Interviewer: The target is rare lipoprotein A from Hyphomicrobium: MTTHAPWRAFFAVAALAGAAFVTYADTAAAKTPGKTYCYNKVCHRVKTLDEMEKLVGHEEVLVSSYYDDCKVDKFNPCTRLSSGEEHRPDLPDNAASPVYPNGTILLLEKNGTKLLVRVNNSGPYRKGRMLDVSRAAAEELGFKKKGVAKIKVTVISGPIR

The starting minibinder is: MDERIEEAIEILEEILKPLRRGFDDLEELLEQLAEALDEFPQGDAHPKAARAILEYLFGQLREAESAEQKERIVDTMLRIARFVLSEQA

Predicted complex (target, then binder):
Amino acid sequence: MTTHAPWRAFFAVAALAGAAFVTYADTAAAKTPGKTYCYNKVCHRVKTLDEMEKLVGHEEVLVSSYYDDCKVDKFNPCTRLSSGEEHRPDLPDNAASPVYPNGTILLLEKNGTKLLVRVNNSGPYRKGRMLDVSRAAAEELGFKKKGVAKIKVTVISGPIR
Amino acid sequence: MDERIEEAIEILEEILKPLRRGFDDLEELLEQLAEALDEFPQGDAHPKAARAILEYLFGQLREAESAEQKERIVDTMLRIARFVLSEQA
């Protein structure tokens, strides 16, 4: 498992990102409903499945950023998501949330444009950011150029039990 | 109004009947649903994202092992499809 000697000895890797993510040997980051995770001095509790059933139809405004291809986005390594899925910034229905459990389906709305997304990853763990959508989603919602936006979020469904 | 979405809703409603009785023999209806989902429009953001979510849920539906889990998945797909249909106005 710990055969990372080349990693500590080399500086030539262009992906020397000081990203908040740690390197895992074939393991996706955990995201257990009800559990609190703390990274970069930001802590969030993942909502339970029972809580999500009560939140169907709930609306809130969140600040969202987006994630891009790991070759362009130095803060987003090309590792599996907390759902076990692959990193796919090209899919407009993918999103990360630090509080909505994986499998949650959200309606996003910005300036009259609406988009359904499925939460399949954890994070962001950055003060003032509560959602991280795929590049494709940010393009569709019209905020990729700005990089961040206030998004109206409606819970359409909690995770399938 | 997109008749593809209405067709998918009708098939999903038909799937609920045997699921509520606890039967899993749904192959004909599942093939009809797969065909209806393949005909969803791919060009617009809403239909594209909705199609992707419905295709994901369809994969979950085919892998689910109990009629109860399948029914919950179908109910979710119906909620999404009905929402998408209401937004086509």

Designer: All structures and binding effects here are computed predictions, not measurements.

Interviewer: In which direction do the binder changes A49R, I73L and E87N shift predicted affinity?

Designer: Sharply downward, with no reliable pose. Originally, Ala49 rests against the target's Asp93 and Leu115, Ile73 meets its Ile160, and Glu87 forms a salt bridge with its Lys114. Arginine may crowd the interface, and asparagine lacks the bridging charge. The starting design remains the reference.

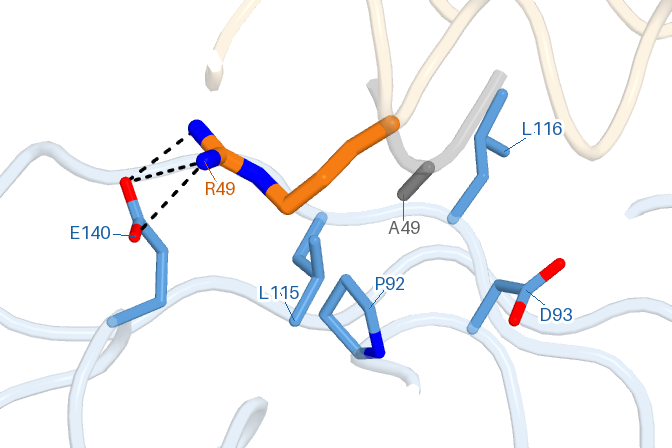
A49R near the target's Asp93 and Leu115, with the old side chain gray, the new one orange and target residues blue. In every panel, a dashed line is a polar contact in that particular model; some don't hold up in repeat predictions, and the text doesn't count them.

Interviewer: After L57M, I80M and F83M, is the binder expected to attach better?

Designer: No, far less well, and its placement is uncertain. Leu57, Ile80 and Phe83 pack against the target's Ile160, Ile105 and Leu107/Leu116, respectively. Flexible methionines may fit these hydrophobic surfaces less snugly.

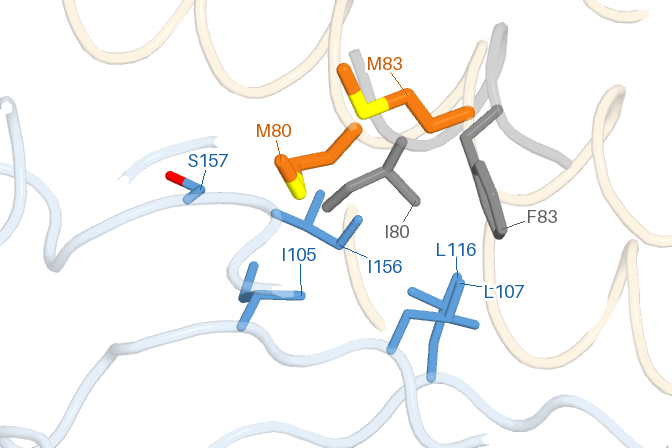
I80M and F83M, laid onto the earlier pose, near the target's Ile105, Leu107 and Leu116.

Interviewer: Which way do A50L, A52L and V84A push modelled binding?

Designer: It stays about level, so the reference stands. The pose shifts, and Leu52 reaches beyond the target's Asp93 to Leu91 and Pro92. Leu50 still only grazes the target's Leu116, and Ala84 loses its faint contact there.

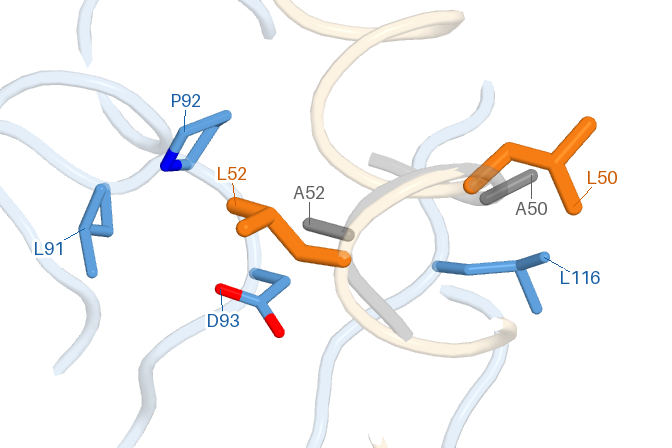
A52L and A50L near the target's Leu91, Pro92, Asp93 and Leu116.

Interviewer: How does predicted affinity respond to A50I, Y56D and T76Y?

Designer: It drops. In a shifted pose, Ile50 packs against the target's Leu116, and Tyr76 hydrogen-bonds to its Gly103 and Gly158 backbone. But Asp56 gives up tyrosine's packing on the target's Arg118 and puts negative charge near its Glu85, which may outweigh those gains.

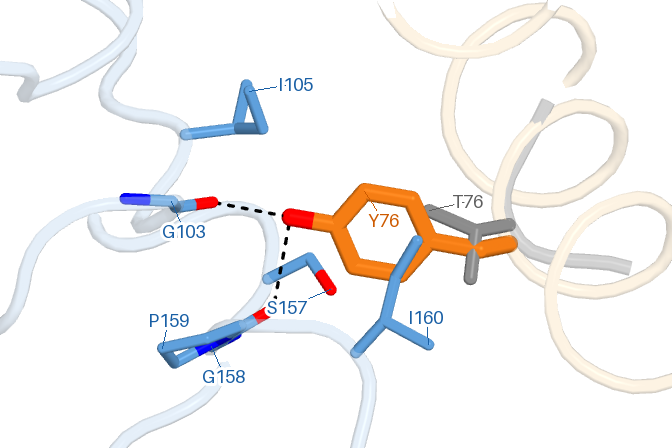
T76Y, with the old binder laid onto the new pose, near the target's Gly103, Ile105 and Gly158.

Interviewer: With Y56W and R72H, is attachment predicted to improve?

Designer: Yes, and this variant becomes the reference. Trp56, on helix 3, keeps the target's Arg118 and adds its Ile160, plausibly thanks to the broader ring. On helix 4, His72 trades arginine's hydrogen bond to the target's Arg161 backbone for bonds to its Gly158 and Pro159. The binder's Thr76 also gains a hydrogen bond to the target's Ser157.

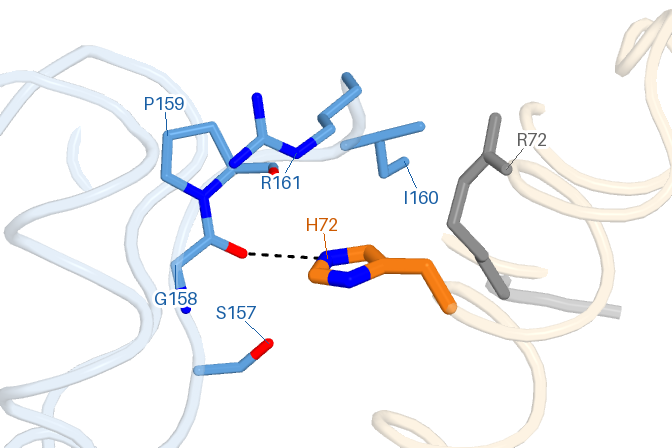
R72H beside the target's loop from Gly158 to Arg161.

Interviewer: Where do Q42S and P47L take computed binding?

Designer: Upward, so both join the reference. Neither position touches the target steadily, before or after. The binder's His46 gains a hydrogen bond to the target's Lys114 backbone, while His72 loses its backbone bonds. The contacts don't explain the improvement.

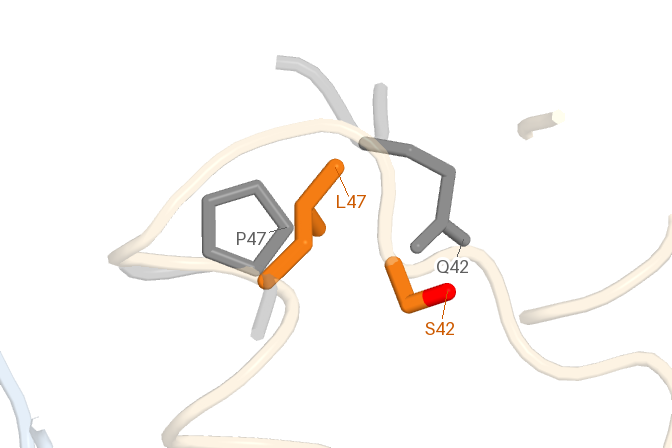
Q42S and P47L, with no target residue close enough to draw.

Interviewer: What do L47P, W56Y and H72R do to predicted affinity?

Designer: It falls steeply as these positions revert to their starting residues. Pro47 makes no steady contact, Tyr56 keeps the target's Arg118 but loses its Ile160, and Arg72 leaves that Ile160 too, merely brushing Arg161. This suggests that packing around Ile160 matters.

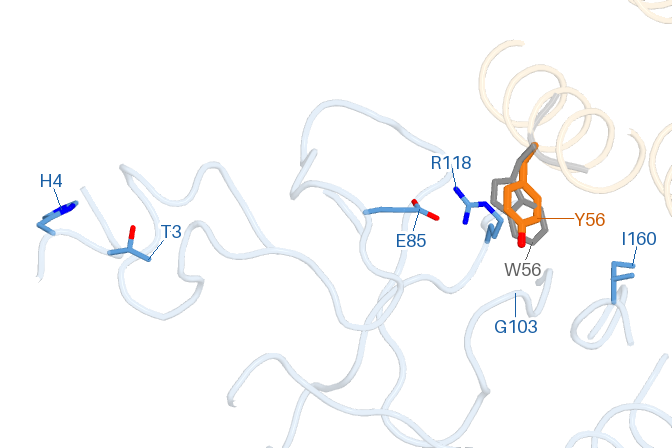
W56Y near the target's Arg118 and Ile160.

Interviewer: Should the binder attach better after A45L and E87K?

Designer: No, less well in the prediction. Leu45 adds the target's Pro92 to its contact with Glu140. Lys87, however, replaces the salt bridge to the target's Lys114 with a like charge, a plausible cost.

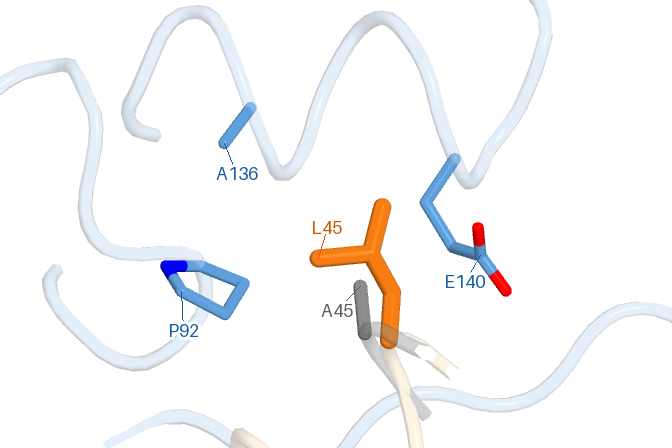
A45L near the target's Pro92, Ala136 and Glu140.

Interviewer: In which direction do T76Y and R79Y push modelled binding?

Designer: Far downward. Tyr76 swaps the hydrogen bond with the target's Ser157 for one to its Gly158 backbone. Tyr79 still touches the target's Ile156 but loses arginine's backbone bond. The pose shifts and Trp56 leaves the target's Ile160, so the rings may be too bulky here.

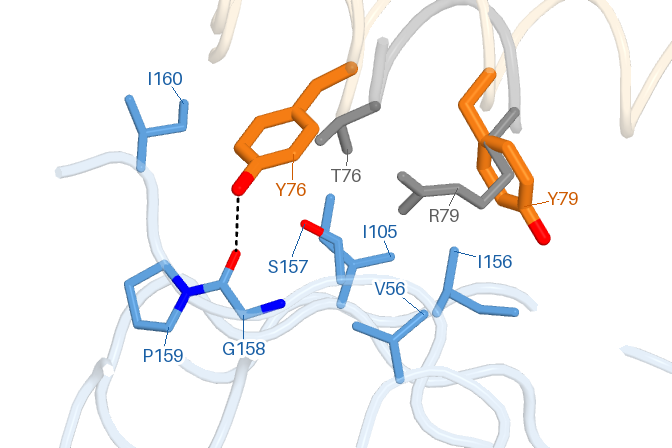
T76Y and R79Y near the target's Ile156, Ser157 and Gly158.

Interviewer: Which way does predicted affinity move with E55K and R79N?

Designer: Down. Position 55 has no steady contact either way. Asn79 loses both the packing and the backbone hydrogen bond at the target's Ile156, probably because it is too short.

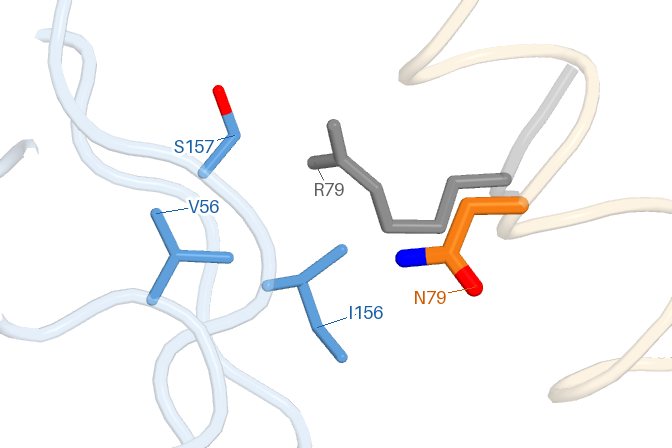
R79N near the target's Val56, Ile156 and Ser157.

Interviewer: Is attachment expected to be better with A45L and A50M?

Designer: No, much worse. Leu45 extends to the target's Pro92 and Ala136, and Met50 packs against its Leu116, which alanine only skims. Meanwhile the binder's Phe83 loses that Leu116, and His46 loses its backbone bond. The added bulk may displace more useful contacts.

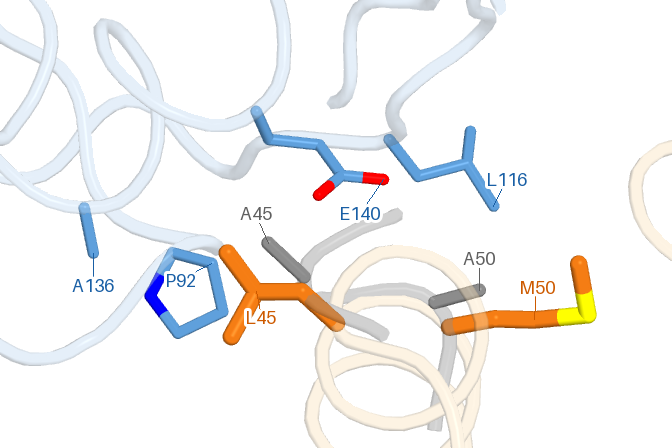
A45L and A50M, with the old binder laid onto the new pose, near the target's Pro92, Leu116 and Glu140.

Interviewer: Where do H72L and I73K send computed binding?

Designer: Steeply down, leaving no dependable pose. Both old residues pack against the target's Ile160. Leucine cannot hydrogen-bond through its side chain, and lysine brings charge to a hydrophobic contact. Either could be responsible.

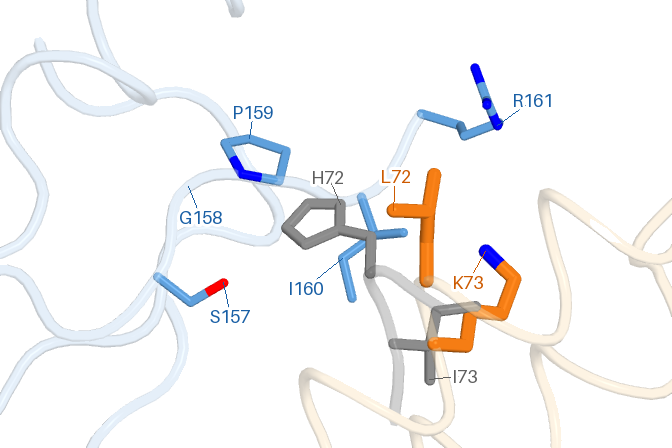
H72L and I73K near the target's Pro159 and Ile160.

Interviewer: How do K48V, E63K and R79L shift predicted affinity?

Designer: Downward. Val48 meets the target's Pro92 more firmly than lysine does, and position 63 stays out of contact. Leu79 keeps the packing on the target's Ile156 without the hydrogen bond, hinting that hydrophobic contact alone is insufficient there.

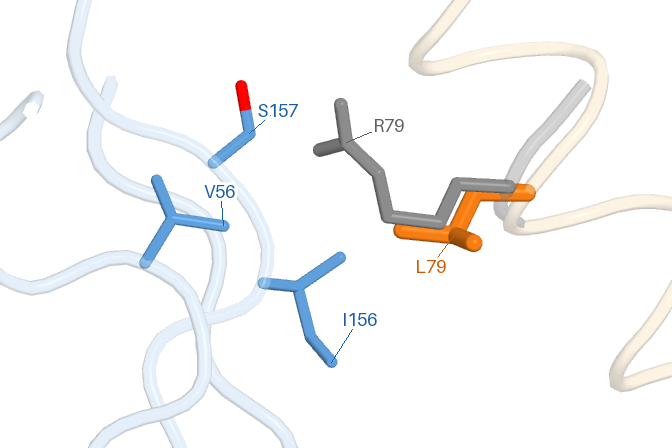
R79L near the target's Val56, Ile156 and Ser157.

Interviewer: After K48A and I80W, is the binder predicted to hold on better?

Designer: No, far less well. Ala48 loses a light touch on the target's Pro92. Trp80 presses on the target's Leu116, where isoleucine sits loosely, but the binder's Thr76 and Gln69 lose hydrogen bonds to the target's Ser157 and Arg161. The large ring may wedge helix 4 away.

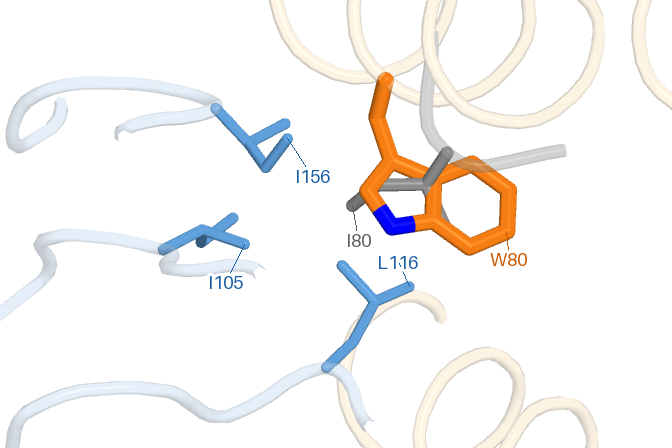
I80W near the target's Ile105, Leu116 and Ile156.

Interviewer: Which way do I53Y, G59Y and R79F push modelled binding?

Designer: Strongly downward, and no convincing pose emerges. Ile53 nestles among the target's Asp93, Ile105 and Leu116 to Arg118, where tyrosine may not fit. Gly59 has no steady contact to lose, while Phe79 cannot supply arginine's hydrogen bond. The blame can't be apportioned.

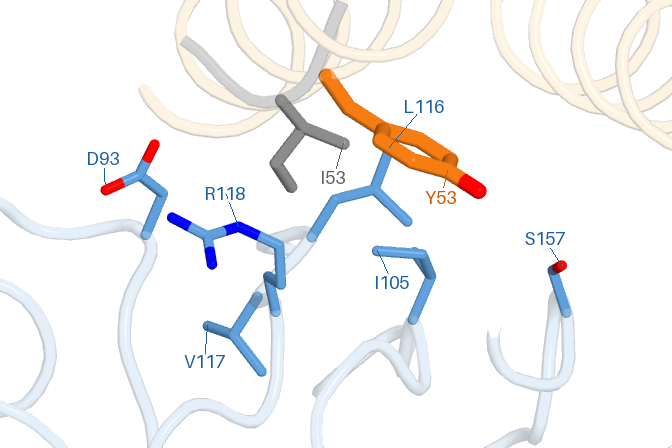
I53Y near the target's Asp93, Ile105, Leu116 and Arg118.

Interviewer: What happens to predicted affinity with H46Q and W56A?

Designer: It drops sharply. Gln46 preserves histidine's hydrogen bond to the target's Lys114 backbone. Ala56 scarcely reaches the target's Arg118 and loses its Ile160, making the missing ring the likelier cause.

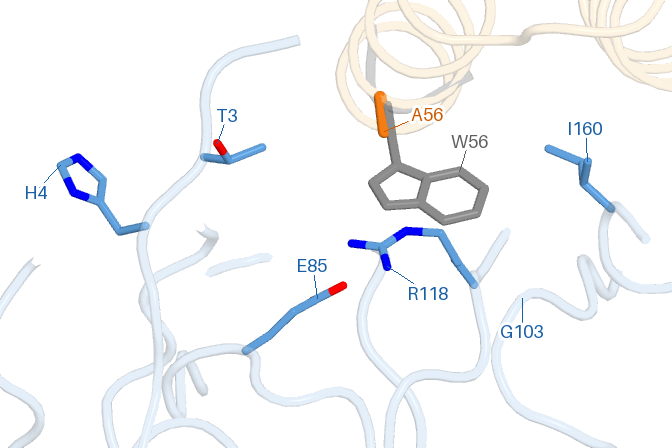
W56A near the target's Arg118 and Ile160.

Interviewer: With K48E, R79K and I80V, is the binder expected to attach better?

Designer: Yes, and this becomes the reference. Glu48, like lysine, only grazes the target's Pro92. Lys79 keeps the packing and backbone hydrogen bond at its Ile156, and Val80 settles against its Leu116. The smaller valine may seat helix 4 better, though no change is tested alone.

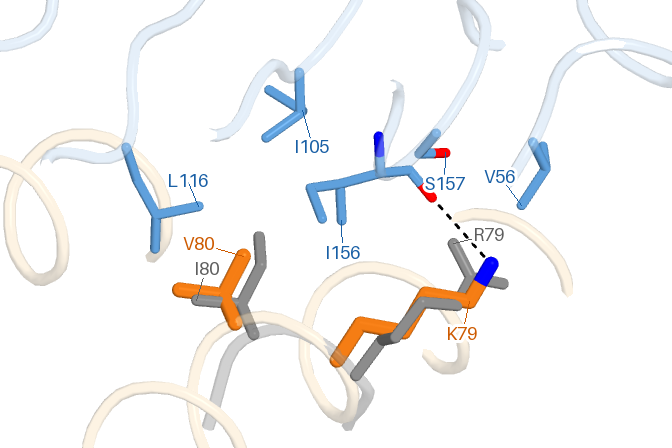
R79K and I80V near the target's Leu116, Ile156 and Ser157.

Interviewer: Which design comes out best overall?

Designer: That one, predicted to bind far better than the start. It carries Q42S, P47L, K48E, Y56W, R72H, R79K and I80V: MDERIEEAIEILEEILKPLRRGFDDLEELLEQLAEALDEFPSGDAHLEAARAILEWLFGQLREAESAEQKEHIVDTMLKVARFVLSEQA

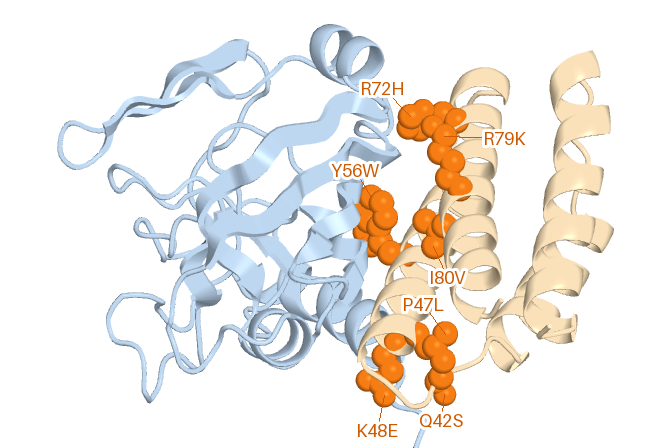
The final complex, with the target pale blue, the binder pale orange and side chains that differ from the start as orange spheres.

Interviewer: What does this target want from a binder?

Designer: The predictions favor hydrophobic packing edged with hydrogen bonds. On helix 3, they favor small residues at 45 and 49, isoleucine at 53 against the target's strands, and tryptophan at 56 spanning its Arg118 and Ile160.

On helix 4, His72 and Ile73 flank that Ile160, and Thr76 hydrogen-bonds to the target's Ser157. Position 79 suits a long, positive hydrogen-bond donor that reaches the target's Ile156 backbone. Compact Val80 and aromatic Phe83 cover the target's Leu116, while acidic Glu87 pairs with its Lys114.

The predictions disfavor variants with extra bulk at binder positions 45, 49, 53, 76 or 80, a small or acidic residue at 56, or lysine at 73 or 87. Since the changes come in groups, each individual preference is an inference.